# A minibinder against a Mucilaginibacter TonB C-terminal domain-containing protein

The target was a TonB C-terminal domain-containing protein from Mucilaginibacter.

Target sequence: MKKNNYCIKLIMMISFLALNNVPGWCIGYIKNGSQSNLQSDSDVTTGRIYRAIYNTYNNPYYWKKSLKPTFTTLKIDVSKKGSITDIRFSDSADSLFKAEFEQNIKKFRSIADQWVKSKSYKGISLLIPVYYETKYELKPTVGYDDVEFVLKFNKKAFTGNTVLLRPVTIRVLNNGNS

Starting binder sequence: MRRLELEASAEPDPDSDDVIADASLTDQETGEVVAVLKRIRVDGDDEEERRRRALREVVMAVLEAFSRRSRRR

A model of the two together, with the target as the first chain:
Amino acid sequence: MKKNNYCIKLIMMISFLALNNVPGWCIGYIKNGSQSNLQSDSDVTTGRIYRAIYNTYNNPYYWKKSLKPTFTTLKIDVSKKGSITDIRFSDSADSLFKAEFEQNIKKFRSIADQWVKSKSYKGISLLIPVYYETKYELKPTVGYDDVEFVLKFNKKAFTGNTVLLRPVTIRVLNNGNS
Amino acid sequence: MRRLELEASAEPDPDSDDVIADASLTDQETGEVVAVLKRIRVDGDDEEERRRRALREVVMAVLEAFSRRSRRR
């Protein structure tokens, strides 16, 4: 048996769970209520970012153009002075998905500038995973390489100072029910 | 400073309709690891569709878990 991938991954997952699962009186108990508690003043501008991403792809013109699921990451680079220097998707986003975002880039940039200022982000990359699908028809996509590229930029794993933010999921009905 | 490596795989269970899927997100600069291993019953028309859905589920799970750690800073 030359394939040790499952054994190595299983051992690593078991060890990781054991190290992170103190006797459940500390972690599980504390998290029950606090995960619903978002910090309201910073959350207003954060909520606008998530809403802007959602509204870009939840629209009738994009629904008619694309049936392909997309799982990617939006990277927003912020300079040491607090200015946005770049906004791009990871390698797993196709050209149609990226083109749709570019049509709204000026509005998105305005919202993102306010967000970065409000959170005082500086010298950092902000990573927001994005998953989009429709319920129109399930078709095979390009295989598992797309998932592998969710955190790759220009064919390389992400490197830098970063905050990985909560993923946004966009699921739309595309069969006439809504 | 982070260097984020995402790995994922999924294999159909030869003895059932389940998919065994795993993902890990590793910060190669700090040694931090978040990992998920799941046996998943996934609806789909064929084996490849079920495998892809399981992959997306475990990748989403590690990204969510890692993001919760990032927000605690």

All structures and effects on binding were predicted by a computational model, and none was measured.

## Along the binder helix

Step 1 changed R to E at position 51 and E to W at position 64, and the variant was predicted to bind far worse than the starting design. Binder R51 had lain against target Y144 and hydrogen-bonded to it, while binder E64 had rested on target P167. With one charge reversed and the other replaced by a bulky ring, the binder could no longer be placed reliably. The starting sequence remained the working design.

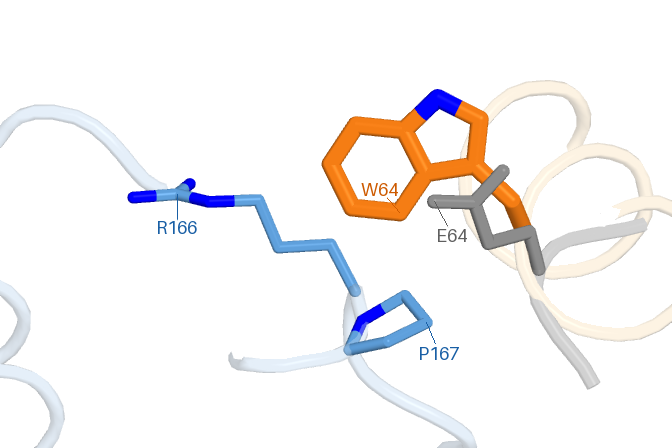
E to W at binder position 64, with the old side chain in gray, the new one in orange, and target R166 and P167 in blue. Throughout, dashed lines are the polar contacts of just the one model drawn; the text goes by what most predictions agree on, which may be fewer bonds.

In step 2, F to Y at position 66 and R to M at position 69 gave a design far inferior by the score. The tyrosine met target L164 as the phenylalanine had, and position 69 made no lasting contact in either form. The binder moved, bringing its E5 against target A157 and its R56 into a salt bridge with target D145. These contacts did not explain the loss.

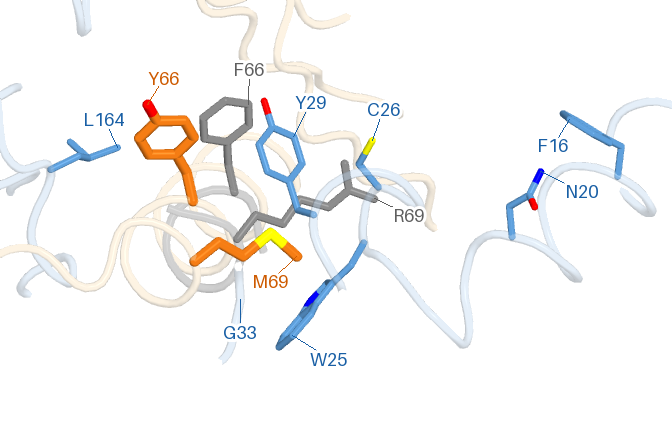
F to Y at position 66 and R to M at position 69, with target residues including F16, W25, Y29 and L164.

Step 3 paired F to R at position 66 with R to K at position 71, and was predicted to bind worse. The new arginine still lay against target L164, though a charged side chain was probably a poorer partner for leucine. Binder position 71 stayed unengaged. As the binder resettled, its L25 left target L151 and its S67 left target L164.

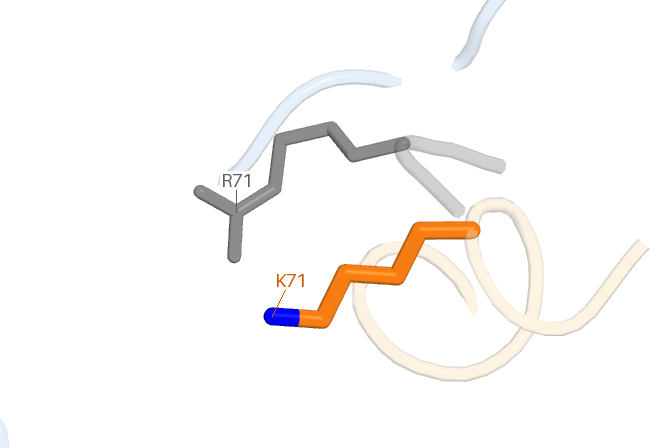
R to K at binder position 71, with no target residue near enough to draw.

Step 4, V to M at position 33 with L to F at position 63, was inferior by the score. Binder L63 had sat against target F71, P129 and L151; phenylalanine kept these and also reached V150 and P167. Position 33, on the binder's third strand, had no firm partner either way. Binder L25 again lost target L151, and binder S67 lost target L164, so the larger ring may have gained local contact by displacing its neighbours.

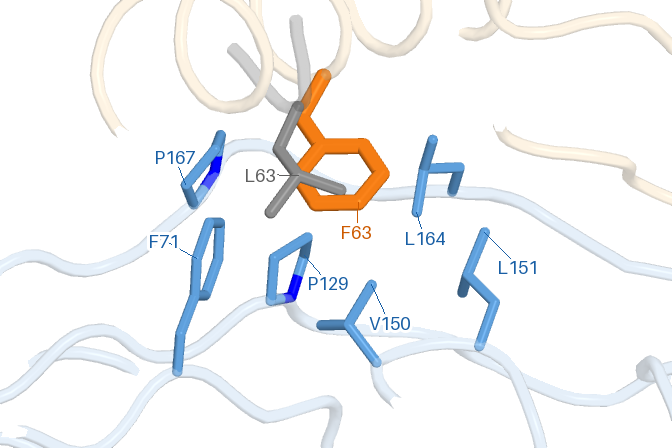
L to F at position 63, among target F71, P129, V150, L151 and P167.

With E to K at position 11 and R to W at position 51, step 5 was predicted to bind far worse. Binder E11, on the first strand, had held no stable contact, whereas binder R51 had hydrogen-bonded to target Y144. That made position 51 the likelier cause, but the modelled complex was too uncertain to show what either new residue did.

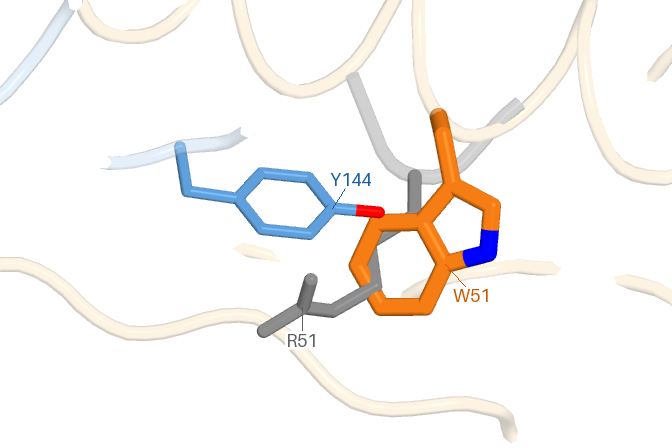
R to W at position 51, beside target Y144.

Step 6 introduced R to H at position 52 and S to D at position 67, and proved far inferior by the score. Binder R52 had covered target G143, and binder S67 had fitted against target L164 and L165. No dependable binding arrangement emerged. A carboxylate beside leucines could have been costly to strip of water, although the histidine may have contributed too.

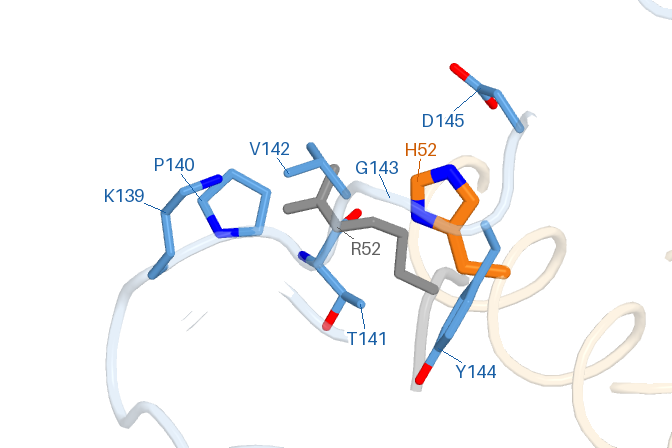
R to H at position 52, along the target stretch from K139 to D145.

## The patch around target F71 and the backbone pairing at F158

In step 7, V to F at position 34 and V to T at position 59 yielded a variant predicted to bind worse. Position 34 remained outside the interface. Threonine, nearly the same shape as valine, kept the contacts with target F71 and V147 but presented a hydroxyl to nonpolar neighbours, a plausible penalty. The binder also shifted, and its L25 came away from target L151.

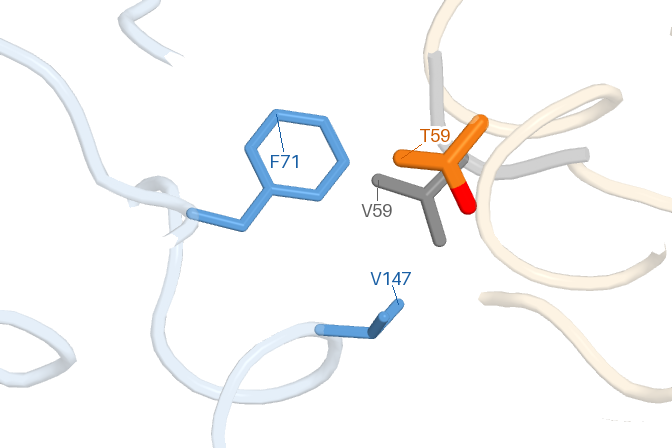
V to T at position 59, against target F71 and V147.

Step 8 combined L to I at position 4 with E to V at position 48, and was far inferior by the score. Binder L4, on the first strand, had both leaned on target F158 and shared a backbone hydrogen bond with it. Isoleucine only grazed that region, perhaps because its branching close to the backbone disturbed the pairing. Binder V48 settled on target Y144 and binder R56 found a salt bridge with target D146, but binder M1, L25 and V59 lost target G160, L151 and V147, respectively.

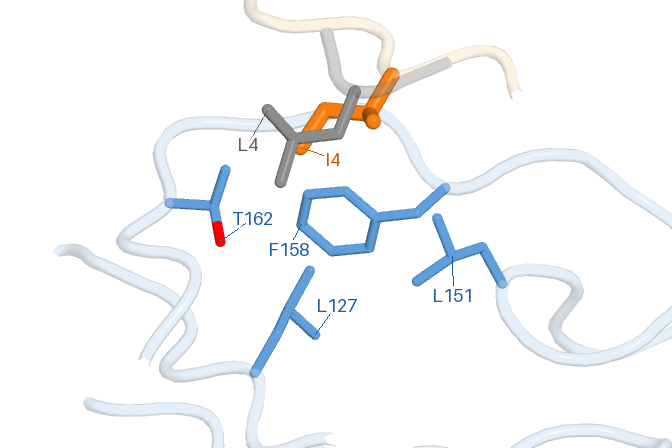
L to I at position 4, with target L127, L151, F158 and T162.

Step 9 changed R to V at position 56 and M to L at position 60, and the result was predicted to bind better. Valine gave up the arginine's hydrogen bond to target Y131 but stayed against that ring and target F71. Leucine kept the methionine's target partners, F71, Y131 and P167. Compact, less flexible hydrocarbon side chains probably suited this aromatic surface, though neither mutation was tested alone. In the adjusted complex, binder E64 formed a salt bridge with target R166, and binder S67 exchanged target L164 for R166. Both mutations entered the working design.

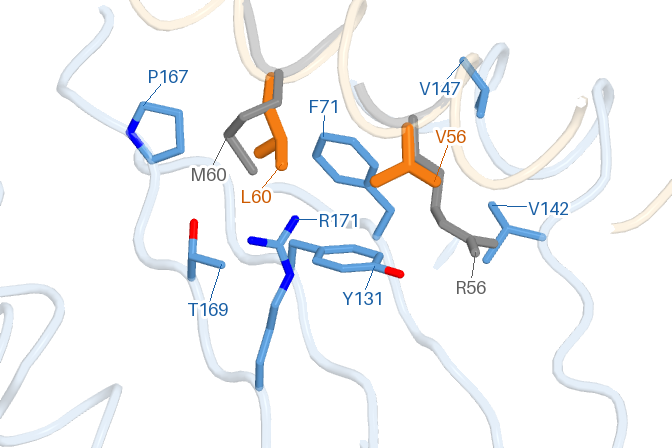
R to V at position 56 and M to L at position 60, with target residues including F71, Y131, V142 and P167.

Step 10, L to V at position 25 with V to T at position 56, was predicted to bind far worse than the new working design. Binder L25 had reached from the second strand to target L151, and binder V56 had lain on target F71 and Y131. The variant could not be docked with any certainty. Shortening one side chain and making the other polar may have weakened both hydrophobic contacts at once.

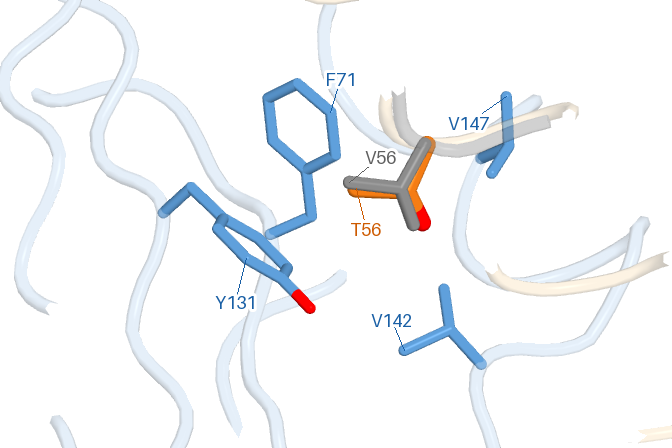
V to T at position 56, near target F71, Y131, V142 and V147.

L to A at position 63 and E to R at position 64 left step 11 far inferior by the score. Binder L63 had filled the space beside target F71, P129 and L151, and binder E64 had paired with target R166. The new complex was unreliable, but alanine would be expected to leave a gap, and arginine to set like charges side by side.

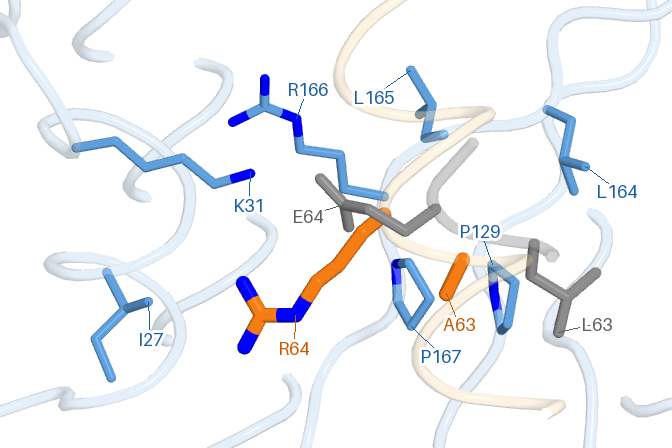
L to A at position 63 and E to R at position 64, with target residues including P129, L164, R166 and P167.

## The flanks around target Y144 and L151

Step 12 brought E to A at position 49 and L to F at position 55, and was predicted to bind worse. Alanine dropped a glancing contact with target P140. Binder L55 had touched target V147, and phenylalanine added target Y144. However, the binder moved, separating its L25 from target L151 and breaking the salt bridge between its R53 and target E133. As at position 63, extra bulk may have cost more elsewhere than it gained locally.

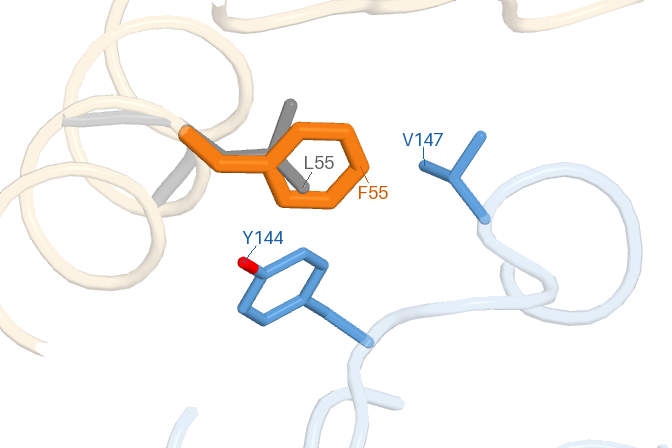
L to F at position 55, next to target Y144 and V147.

In step 13, R to D at position 51 and R to H at position 72 produced a design far inferior by the score. Neither arginine had a persistent target contact in the working design, yet the variant had no well-defined placement. The contacts offered no explanation, although a longer-range effect of losing positive charge was possible.

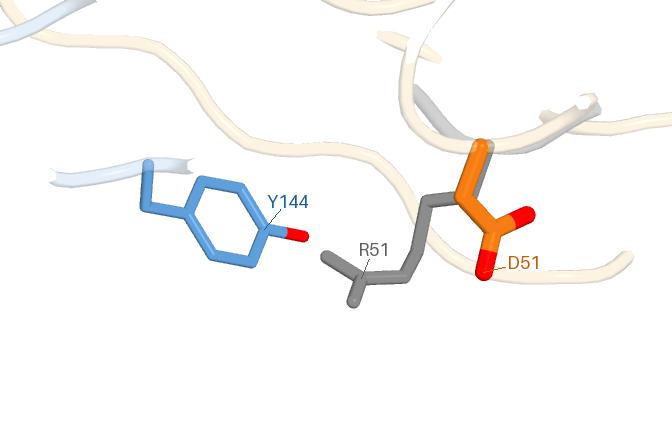
R to D at position 51, shown with target Y144.

Step 14 made the mutations L to F at position 25 and R to Q at position 51, and was predicted to bind far worse. Phenylalanine retained target L151 and added L164, while glutamine stayed clear of the target, so the contacts again gave no reason. Every replacement of binder R51 had accompanied a large loss, though always alongside another mutation.

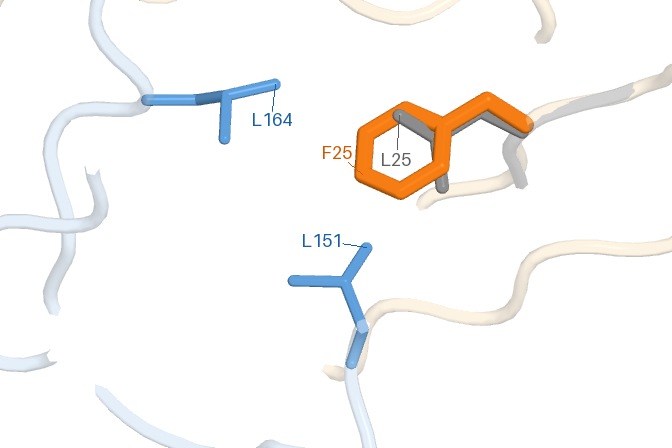
L to F at position 25, beside target L151 and L164.

## The polar rim and the loop at target T141

Step 15, E to A at position 57 with R to Y at position 73, came out far inferior by the score. Alanine removed a salt bridge to target R171, and the tyrosine, replacing an unengaged terminal arginine, merely brushed target K119. The binder's R52 moved onto target Y144 while its S67 left target R166. The missing charge pair seemed the most direct explanation.

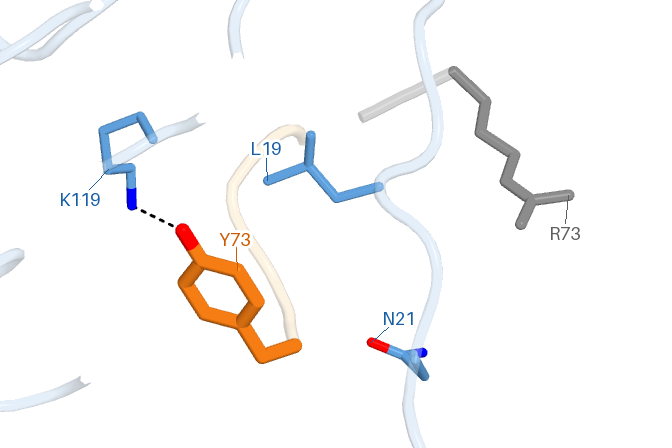
R to Y at position 73, with target L19, N21 and K119.

Step 16 changed R to S at position 2 and R to N at position 52, and was superior by the score. Serine lost the contact with target T162 but kept the backbone hydrogen bond to target G160, which needed no long side chain. Where binder R52 had met only target G143, asparagine lay along T141, V142 and G143 and hydrogen-bonded to T141. Binder L55 also reached target G143. The short amide may have let the helix nestle against this loop, although the serine's share could not be separated. Both mutations were carried into the working design.

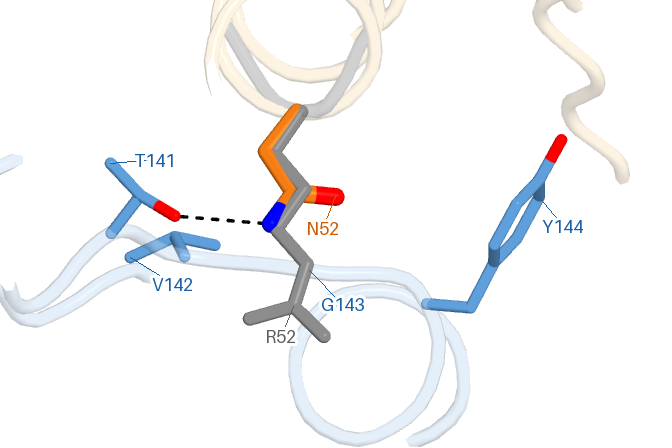
R to N at position 52, alongside target T141, V142, G143 and Y144.

With E to D at position 64 and R to E at position 71, step 17 was predicted to bind about as well as the working design. Binder E64 had by then lost its salt bridge to target R166; aspartate restored it and stayed against target P167. Binder position 71, previously free, now skimmed target R166. The repositioned binder paired its D46 with target K139 but also brought its R68 near target R166, so attraction and repulsion may have cancelled. Neither mutation was kept.

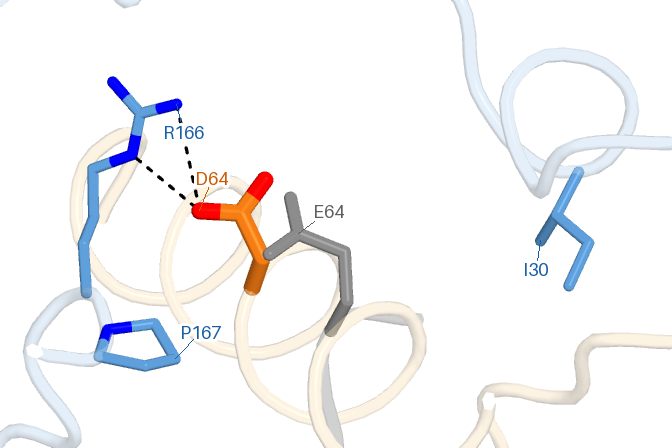
E to D at position 64, with target I30, R166 and P167.

Step 18, S to T at position 9 with D to E at position 45, was essentially unchanged by the score. Although the binder shifted, serine and threonine alike made only marginal contact with target Y144, and neither acid at loop position 45 engaged the target. Such conservative mutations at the periphery probably had little to alter, and the working design stood.

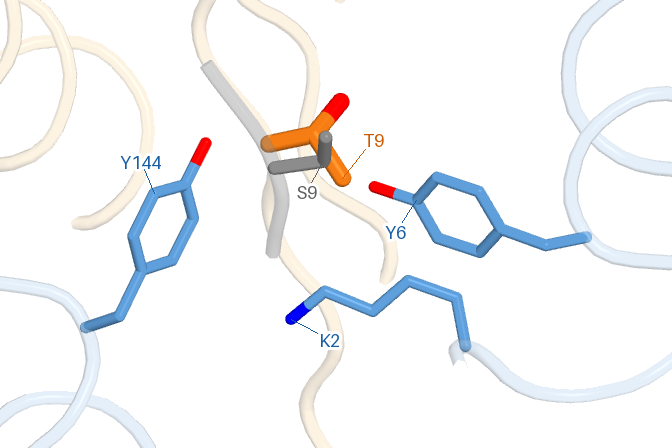
S to T at position 9, with target K2, Y6 and Y144.

## The whole interface

The best design came from step 16 and carried R to S at position 2, R to N at position 52, R to V at position 56 and M to L at position 60. It was predicted to bind far better than the starting design, with a confidently modelled interface.

Final binder sequence: MSRLELEASAEPDPDSDDVIADASLTDQETGEVVAVLKRIRVDGDDEEERRNRALVEVVLAVLEAFSRRSRRR

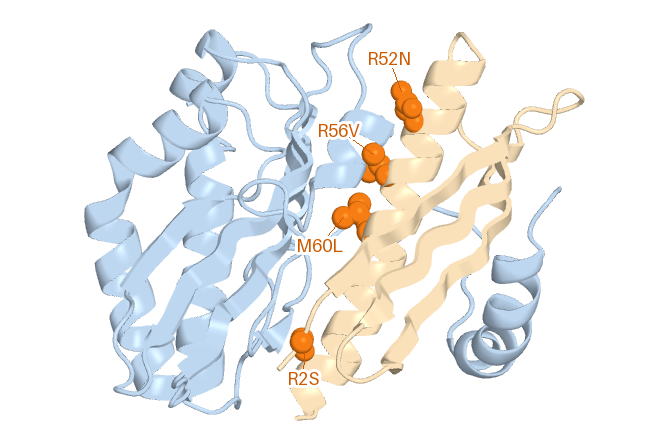
The final complex, with the target in pale blue, the binder in pale orange and the side chains that differ from the start as orange spheres.

The predictions favored a binder helix with a face of medium-sized aliphatic side chains: L55, V56, V59, L60 and L63, spread over target F71, P129, Y131, V147 and P167. Beside it, binder L25 covered target L151 and binder F66 covered target L164. Backbone hydrogen bonds tied binder positions 2 and 4 to target G160 and F158, with serine sufficient at the former and leucine preferred at the latter.

At the rim, the favored design placed a short amide, binder N52, against the loop at target T141, and matched charges, with binder R53 facing target E133 and binder E57 facing target R171. Either acid was acceptable at binder position 64, near target R166.

Because the mutations came in pairs, the warnings for individual binder positions remained inferences. The predictions disfavored phenylalanine at 25, 55 or 63, even though it added contacts, as well as smaller side chains at 25 or 63 and threonine at 56 or 59. They also argued against aspartate at 67, losing the acid at 57 or 64, and replacing R51 or F66. Overall, they favored a close aliphatic fit at the centre, bordered by complementary polar groups.